# Changing an antibody Fv against a bacterial HPt domain

The target is an HPt domain-containing protein from Flavobacteriales. The antibody's site on it is mostly helical, with hydrophobic side chains set among charged and polar ones.

Target sequence: MLDPNAPIFEVSEEVRNSILEVYLRDAKQSIGEIEFGTIQKNHEDVRKAAHKLKGASATIGATQMTNICRSMENPLMQNLEMLSELKNTFETLKKEIG

Starting Fv: VH: QVQLQQSGPELVRPGASVKMSCKASGYTFTEYAMHWVKQRPGQALEWIGMIRTSSGKTTLNQKFRGKATLNVDKSSNTAYMQLSSLTSEDSAVYYCARYDAFDAYWGQGTTLTVSS VL: DIQMTQSPASLSASVGETVTITCRASENIYKNLTWYQQKQGKSPQLLVYNANYLAEGVPSRFSGSGSGTQFSLKINSLQPEDFGGYFCQHSSIYSYTFGGGTKLEVK

Predicted complex (target, then binder):
């Protein structure tokens, strides 16, 4: 789930853990906004939340999260299947970070 | 911690209107929708609708169009629901809820009794 | 509109038994299903989200499973505090729908 060569592994363990804690909290909120916007067919709200989560995910090297978020910036990919995949990928990442 | 504090019980006559409240705390109110749910005694939960707290835009279950009106006051972090033209079928516990992909937080419920 | 069919409507069981409650969706909702527990006179509480993930603080004797249109909540080795109401819920385009509920009563 996390790229082992991501820059986040070059900082101290304390700094990394703090960054990852913030990421998990903010990602959870962004996924809620993506879900709500997907259900509402509010394509702009989904795009904004997915874009924010994409950037945060790329920063920590969460490649699979980054790819799903990039896809969900496209209105055609803002559907129940992609929402389910996003939520499952986040749970897997959350277990890895741990 | 997230809390949703609902207004107290209501006893009203048929044909009247009632307005109940849901005060939110422990999170940024405008970042989440507020949902309203009806439950008659011994019966299933029934989704009434939701309001986007940032904009005031609403989505209602078709069954409740003309019955329920949803509003928010962003300055007090409070959501409101008004029920009109009350009948005995409107006697129920009404919940506000904030739920998202991973969590659900419910108010304690407001009991409405419509009685002659 | 997606219909949710929950069964059984009521269930009698003894402490220590294992029970299963099901929800069926009228069309594919993938894993977008939530289970709630509701004690008499109380508001619902989250049990399971995304079909099979336990909410924080929920005992491991609870488990959710399923995807697509068929979902189950299983409770292993029932405890006295497990009796009460259980509801499933899905979200779909412009709609949130609850299952009809299951009353789990002590035999």
């Amino acid at each position: 789930m996390l790229d082992p060569n991501a820059p986040i592994f070059e900082v101290s363990e304390e700094v990394r853990n703090s960054i990852l804690e913030v990421y998990l909290r903010d990602a959870k909120q962004s996924i809620g906004e993506i879900e709500f916007g997907t259900i509402q067919k509010n394509h702009e709200d989904v795009r904004k939340a997915a874009h924010k989560l994409k950037g945060a995910s790329a920063t920590i090297g969460a490649t699979q999260m980054t790819n799903i978020c990039r896809s969900m910036e496209n209105p055609l990919m803002q559907n129940l299947e992609m929402l389910s995949e996003l939520k499952n990928t986040f749970e897997t990442l959350k277990k890895e970070i741990g | 911690q997230v809390q949703l504090q609902q207004s107290g019980p209501e006893l009203v006559r048929p044909g009247a209107s009632v307005k109940m409240s849901c005060k939110a705390s422990g999170y940024t109110f405008t970042e989440y929708a507020m949902h309203w749910v009806k439950q008659r005694p011994g019966q299933a939960l029934e989704w009434i609708g939701m309001i986007r707290t940032s904009s005031g835009k609403t989505t209602l279950n078709q069954k409740f169009r003309g019955k329920a009106t949803l509003n928010v006051d962003k300055s007090s972090n409070t959501a409101y629901m008004q029920l009109s033209s009350l009948t005995s079928e409107d006697s129920a516990v009404y919940y506000c809820a904030r739920y998202d992909a991973f969590d659900a937080y419910w108010g304690q419920g407001t009991t409405l009794t419509v009685s002659s | 509109d997606i219909q949710m069919t929950q069964s059984p409507a009521s269930l009698s069981a003894s402490v220590g038994e294992t029970v299963t409650i099901t929800c069926r969706a009228s069309e594919n909702i993938y894993k977008n299903l939530t289970w709630y527990q509701q004690k008499q006179g109380k508001s619902p509480q989250l049990l399971v989200y995304n079909a099979n993930y336990l909410a924080e603080g929920v005992p491991s004797r609870f488990s959710g499973s399923g995807s697509g249109t068929q979902f189950s909540l299983k409770i292993n080795s029932l405890q006295p505090e497990d009796f009460g109401g259980y509801f499933c819920q899905h979200s779909s385009i412009y709609s949130y729908t609850f299952g009809g509920g299951t009353k789990l009563e002590v035999k």

Antibody residues are marked HC (heavy chain) or LC (light chain), unmarked residues belong to the target, and numbering is sequential along each chain. Every structure and binding outcome here comes from computation rather than experiment. Each candidate is compared with the parent sequence, the best design so far, which stays in place unless a candidate improves on it.

1. What does HC Y32L with LC Y30R/N32L do? HC Tyr32 grazes Gln29, LC Tyr30 rests on Leu80 and Glu81, and LC Asn32 hydrogen-bonds to Lys87 and the Leu80 backbone. Computed binding goes down sharply, and no reliable pose emerges. Leucine cannot make asparagine's side-chain hydrogen bonds, which may contribute.

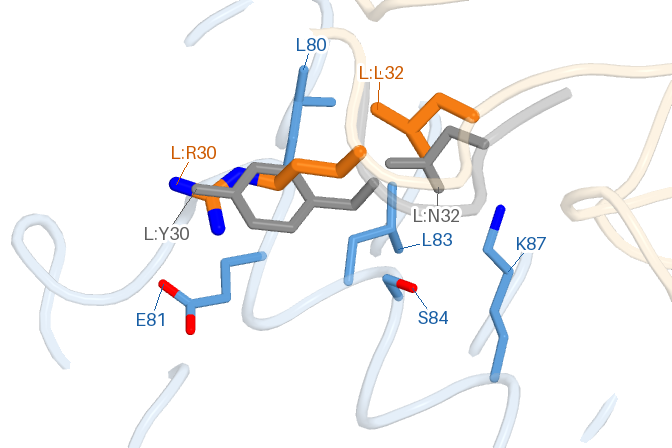
LC Y30R/N32L overlaid on the parent pose near Leu80, Glu81 and Lys87, with old side chains gray, new ones orange and target residues blue. Here and below, any dashes link polar atoms that lie close in one sampled model; the text counts only contacts that most of the models share.

2. How does HC F102S fare with LC A55E/S92D? HC Phe102 lies against Lys28, Ile31, Lys87 and Phe90; LC Ala55 has no steady contact, and LC Ser92 brushes Ile39 and Leu80. The set is predicted to be strongly deleterious. The complex becomes uncertain, plausibly because serine cannot fill the ring's space.

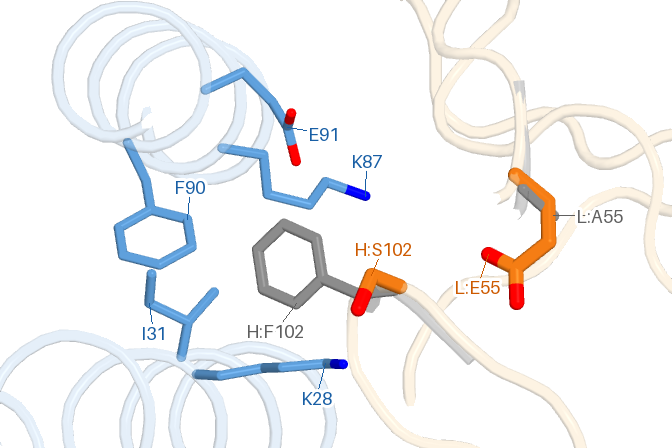
HC F102S and LC A55E on the parent pose, near Ile31, Phe90 and Glu91.

3. What if HC F102S accompanies LC Y30K/Y53R? This replaces the HC ring beside Phe90, LC Tyr30 on Leu80 and Glu81, and LC Tyr53, which hydrogen-bonds to Asn88 and touches Glu91. Computed binding falls steeply, leaving no dependable pose. Losing so much aromatic surface is a likely cause.

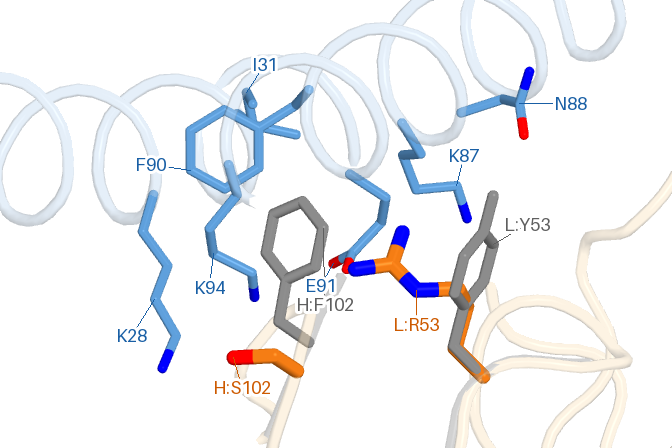
HC F102S and LC Y53R on the parent pose, near Ile31, Asn88 and Phe90.

4. What follows from LC Y53N/S91E/Y94V? LC Tyr53 bonds to Asn88, LC Ser91 touches Ile39, and LC Tyr94 pairs backbones with Ile39 while leaning on Gln40 and Lys41. The changes are predicted to diminish binding greatly. The Fv cannot be placed reliably; a charge beside hydrophobic Ile39 may be one problem.

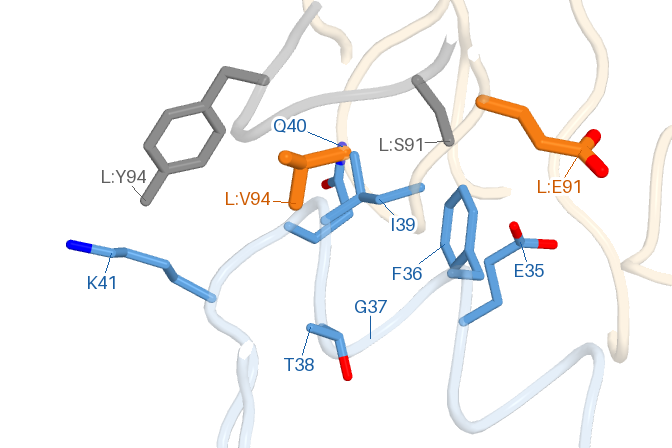
LC S91E/Y94V on the parent pose, near Ile39, Gln40 and Lys41.

5. How about HC F102T/D103T with LC Y53R? HC Phe102 sits against Ile31 and Phe90, HC Asp103 forms a salt bridge with Lys28, and LC Tyr53 bonds to Asn88. Computed binding goes far down, without a convincing pose. Giving up both ring packing and a charge pair probably costs too much.

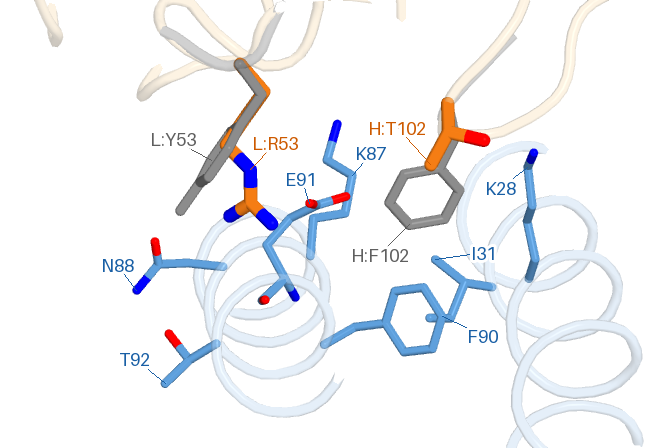
HC F102T and LC Y53R on the parent pose, near Lys28, Asn88 and Phe90.

6. What comes of HC M50N/A101T? HC Met50 contacts Phe36 and Gln40, while HC Ala101 touches Lys87 and hydrogen-bonds to Glu35 through its backbone. The pair is predicted to be highly deleterious. No trustworthy structure results, and the parent's contacts do not explain why.

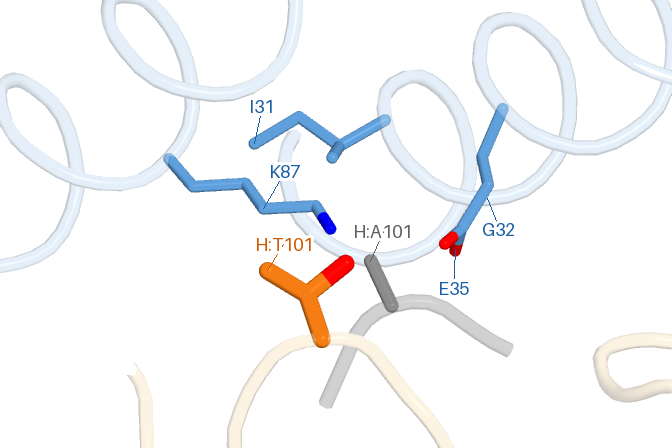
HC A101T among Ile31, Gly32, Glu35 and Lys87.

7. Where does HC A101P/D103E lead? HC Ala101 supplies that backbone bond to Glu35, and HC Asp103 pairs with Lys28. Computed binding goes up, making this the parent sequence. HC Pro101 loses the bond but nestles against Ile31, Gly32, Glu35 and Lys87. HC Glu103 keeps the salt bridge, and HC Arg52 gains one with Glu33. Broader packing may outweigh the lost bond, though neither change is tested alone.

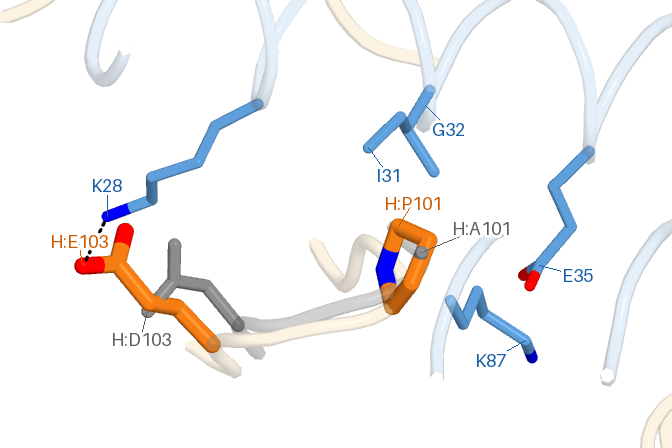
HC A101P/D103E beside Lys28, Ile31, Glu35 and Lys87.

8. What happens with HC T53P/P101T and LC I93D? HC Thr53 has no steady contact, HC Pro101 sits among Ile31, Gly32, Glu35 and Lys87, and LC Ile93 touches Lys41. The combination is predicted to boost binding greatly and becomes the parent sequence. HC Thr101 retains most of the packing and hydrogen-bonds to Glu35. LC Asp93 adds a salt bridge to Lys41 and a backbone bond to Ile39, while HC Pro53 stays off the target. These polar pairings may together outweigh losses elsewhere, including the Glu33 bridge and HC Thr59's bond to Gln40.

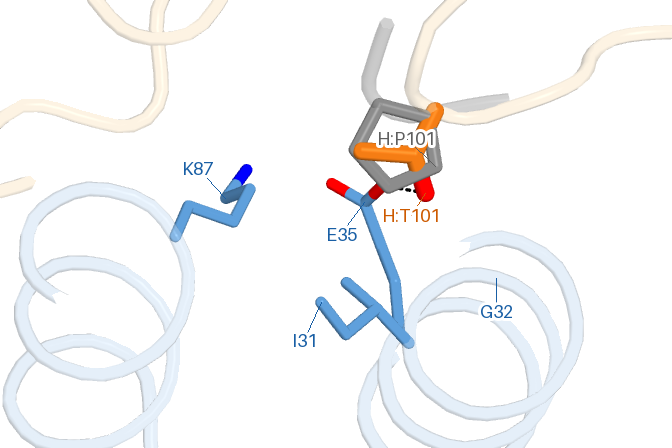
HC P101T among Ile31, Gly32, Glu35 and Lys87.

9. How does HC M50N do alongside LC K31G? HC Met50 rests on Phe36 and Gln40; LC Lys31 bonds to Asn88 and, through its backbone, Ser84. The pair is predicted to be beneficial and is carried forward. HC Asn50 only skims the target, LC Gly31 keeps the Ser84 bond, and HC Thr59 regains Gln40, although LC Asp93 loses its Ile39 bond. Smaller side chains may let neighbors settle. HC M50N and HC Thr101 also appear in candidate 6, so their effect seems to depend on context.

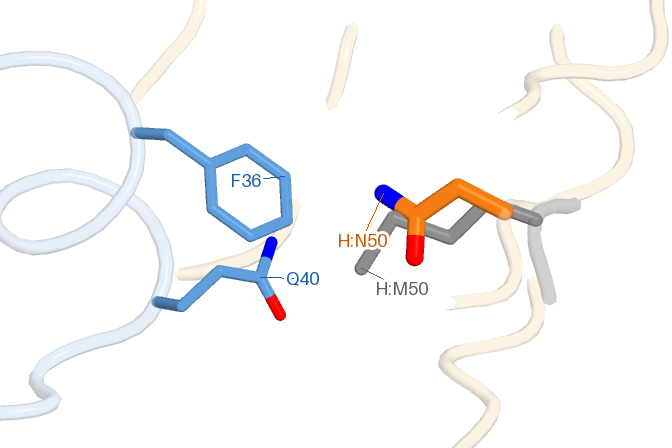
HC M50N beside Phe36 and Gln40.

10. What is the effect of HC Y32L with LC Y49I? HC Tyr32 hydrogen-bonds to Gln29, and framework residue LC Tyr49 to Glu91. The changes are predicted to be neutral and are not kept. Neither replacement contacts the target steadily, suggesting that both bonds are dispensable.

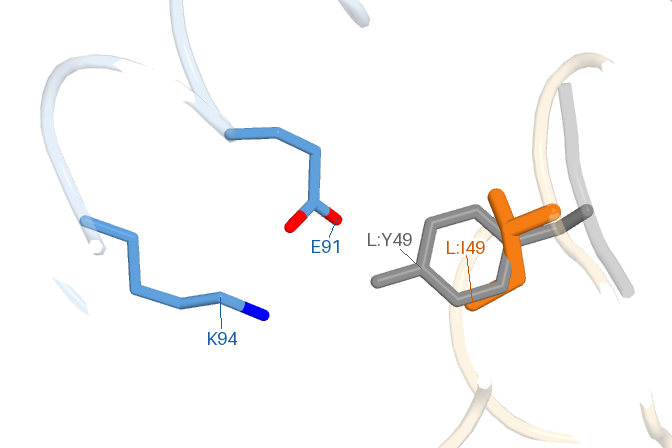
LC Y49I near Glu91 and Lys94.

11. And HC Y32N with LC Y49R? The same tyrosines, partners of Gln29 and Glu91, are replaced. Computed binding holds about level, so the parent sequence stays. HC Asn32 grazes Gln29, while LC Arg49 forms a salt bridge with Glu91 but approaches Lys94. Attraction and repulsion may cancel.

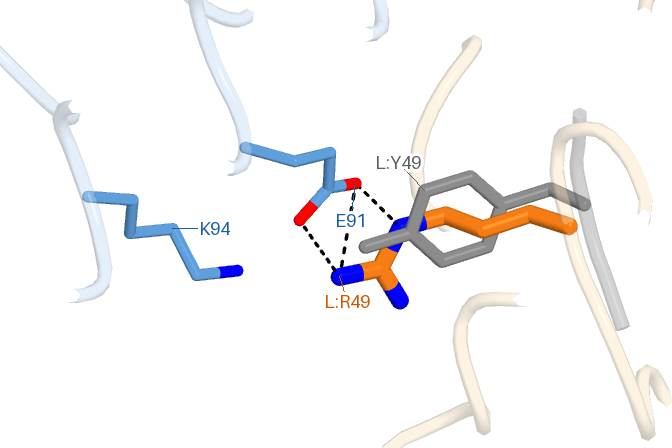
LC Y49R near Glu91 and Lys94.

12. What do HC N50S and LC G31R bring? HC Asn50 lightly touches Phe36 and Gln40, and the LC Gly31 backbone bonds to Ser84. Computed binding goes down. HC Ser50 contacts Phe36 and the Ser84 bond survives, but Asn88 loses its bond with LC Asn50 and its packing with LC Tyr53. The bulky arginine may unsettle those neighbors.

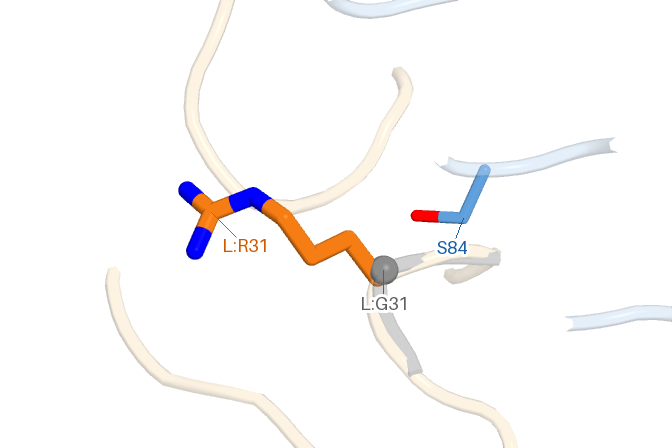
LC G31R beside Ser84.

13. How do HC F102L and LC Y53M compare with the rings they replace? HC Phe102 contacts Lys28, Ile31 and Phe90; LC Tyr53 bonds to Asn88 and touches Glu91. The pair is predicted to diminish binding. Leucine no longer reaches Phe90, and methionine keeps the packing without the hydrogen bond. Hydrophobic character alone appears insufficient at one or both positions.

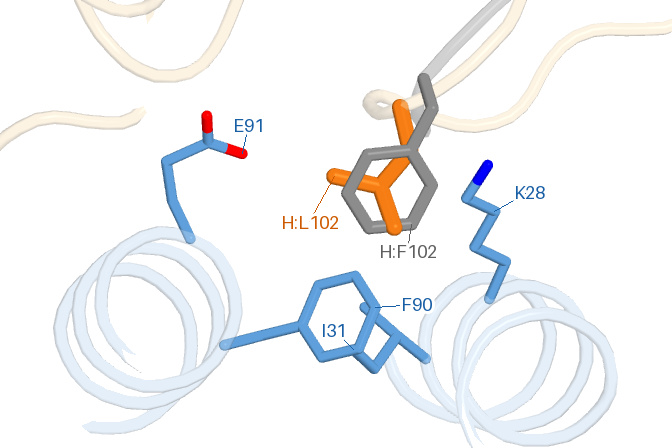
HC F102L among Lys28, Ile31, Phe90 and Glu91.

14. What about LC N50Q/Y53D/S91F? LC Asn50 and LC Tyr53 both bond to Asn88, and LC Ser91 lies against Ile39. This candidate is predicted to be severely deleterious. Its pose is unresolved, but aspartate could repel Glu91 and phenylalanine could crowd Ile39.

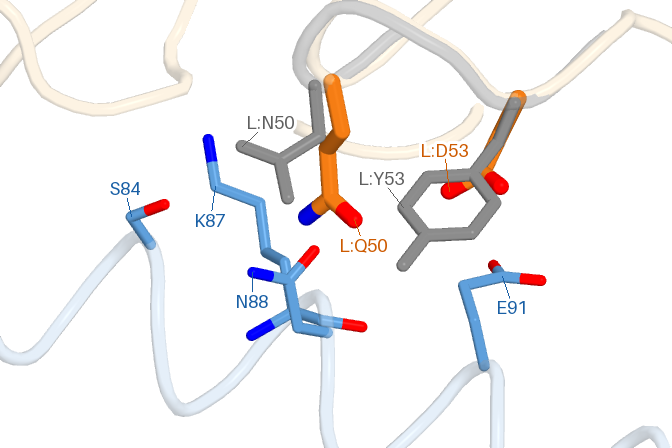
LC N50Q/Y53D on the parent pose, near Lys87, Asn88 and Glu91.

15. What results from HC F102Y with LC S95G? HC Phe102 meets Lys28, Ile31 and Phe90, whereas LC Ser95 just brushes Ile39. Computed binding drops sharply. HC Tyr102 keeps Lys28 and Phe90 but loses Ile31, and LC Gly95 remains marginal. The hydroxyl may fit this hydrophobic patch poorly, or glycine may loosen its loop.

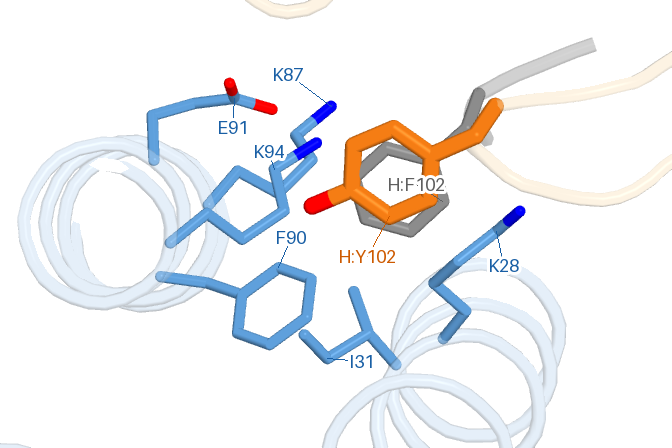
HC F102Y among Lys28, Ile31, Lys87 and Phe90.

16. How does HC F102M with LC S92F turn out? HC Phe102 occupies the Ile31 and Phe90 patch, and LC Ser92 touches Leu80. The changes are predicted to diminish binding heavily, and no clear pose remains. Flexible methionine may substitute poorly for a flat ring, while LC Phe92 may lack room.

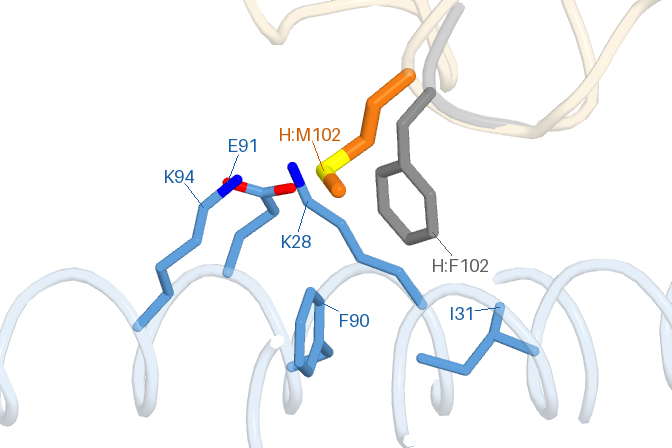
HC F102M on the parent pose, near Lys28, Ile31 and Phe90.

17. What does LC Y49R/D93N do? LC Tyr49 bonds to Glu91, and LC Asp93 forms a salt bridge with Lys41. Computed binding hardly moves, and the parent sequence stands. LC Arg49 again pairs with Glu91 close to Lys94, while LC Asn93 hydrogen-bonds to Lys41. A neutral polar partner may therefore satisfy Lys41.

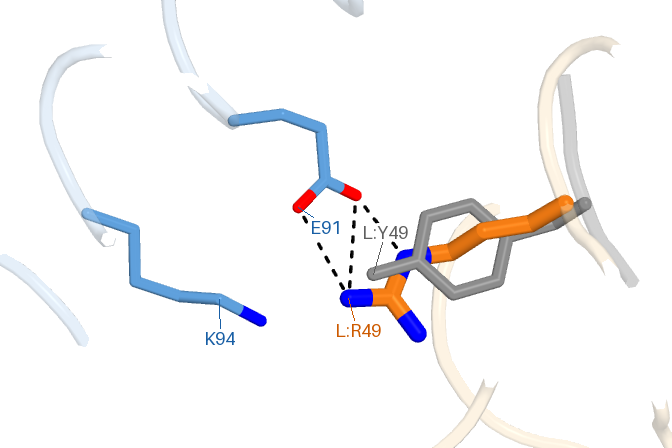
LC Y49R beside Glu91 and Lys94.

18. Where does LC Y53R/Y94E lead? LC Tyr53 engages Asn88 and Glu91; LC Tyr94 bonds to the Ile39 backbone and covers Gln40 and Lys41. Computed binding goes down a long way. LC Arg53 retains only Glu91, and LC Glu94 bonds to Gln40 but loses Ile39 and Lys41. Bonds to Ser84 and Leu80 also vanish, suggesting that the light chain shifts.

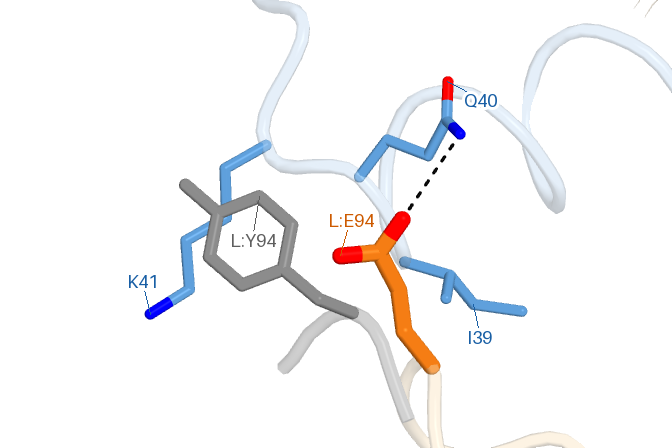
LC Y94E beside Ile39, Gln40 and Lys41.

The best design is candidate 9, carrying HC M50N/T53P/A101T/D103E and LC K31G/I93D. Its interface is confidently modelled, and its predicted binding is far above that of the starting Fv.

Final Fv: VH: QVQLQQSGPELVRPGASVKMSCKASGYTFTEYAMHWVKQRPGQALEWIGNIRPSSGKTTLNQKFRGKATLNVDKSSNTAYMQLSSLTSEDSAVYYCARYDTFEAYWGQGTTLTVSS VL: DIQMTQSPASLSASVGETVTITCRASENIYGNLTWYQQKQGKSPQLLVYNANYLAEGVPSRFSGSGSGTQFSLKINSLQPEDFGGYFCQHSSDYSYTFGGGTKLEVK

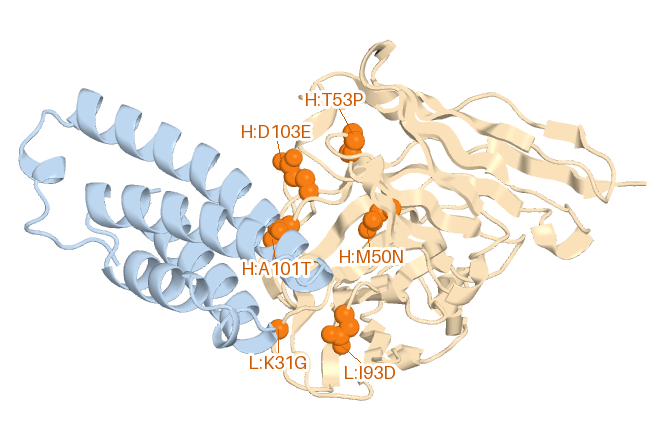
The final complex, with the target pale blue, the Fv pale orange and side chains that differ from the start as orange spheres.

On the heavy chain, the predictions favor HC Phe102 against Lys28, Ile31 and Phe90. Every candidate replacing it fares worse, though always with other changes present. Beside it, they favor a compact residue that both packs and hydrogen-bonds to Glu35, as HC Thr101 does in the final sequence context.

On the light chain, they favor LC Tyr53 and LC Asn50 at Asn88, LC Tyr30 and LC Asn32 around Leu80, and LC Tyr94 along Ile39 to Lys41. Aspartate or asparagine at LC 93 suits Lys41, while HC 32 and LC 49 appear tolerant in the final design. The combined changes argue against removing the aromatic rings at HC 102, LC 53 and LC 94, adding bulk at LC 31, LC 91 or LC 92, and placing a charge against Ile39 from LC 91.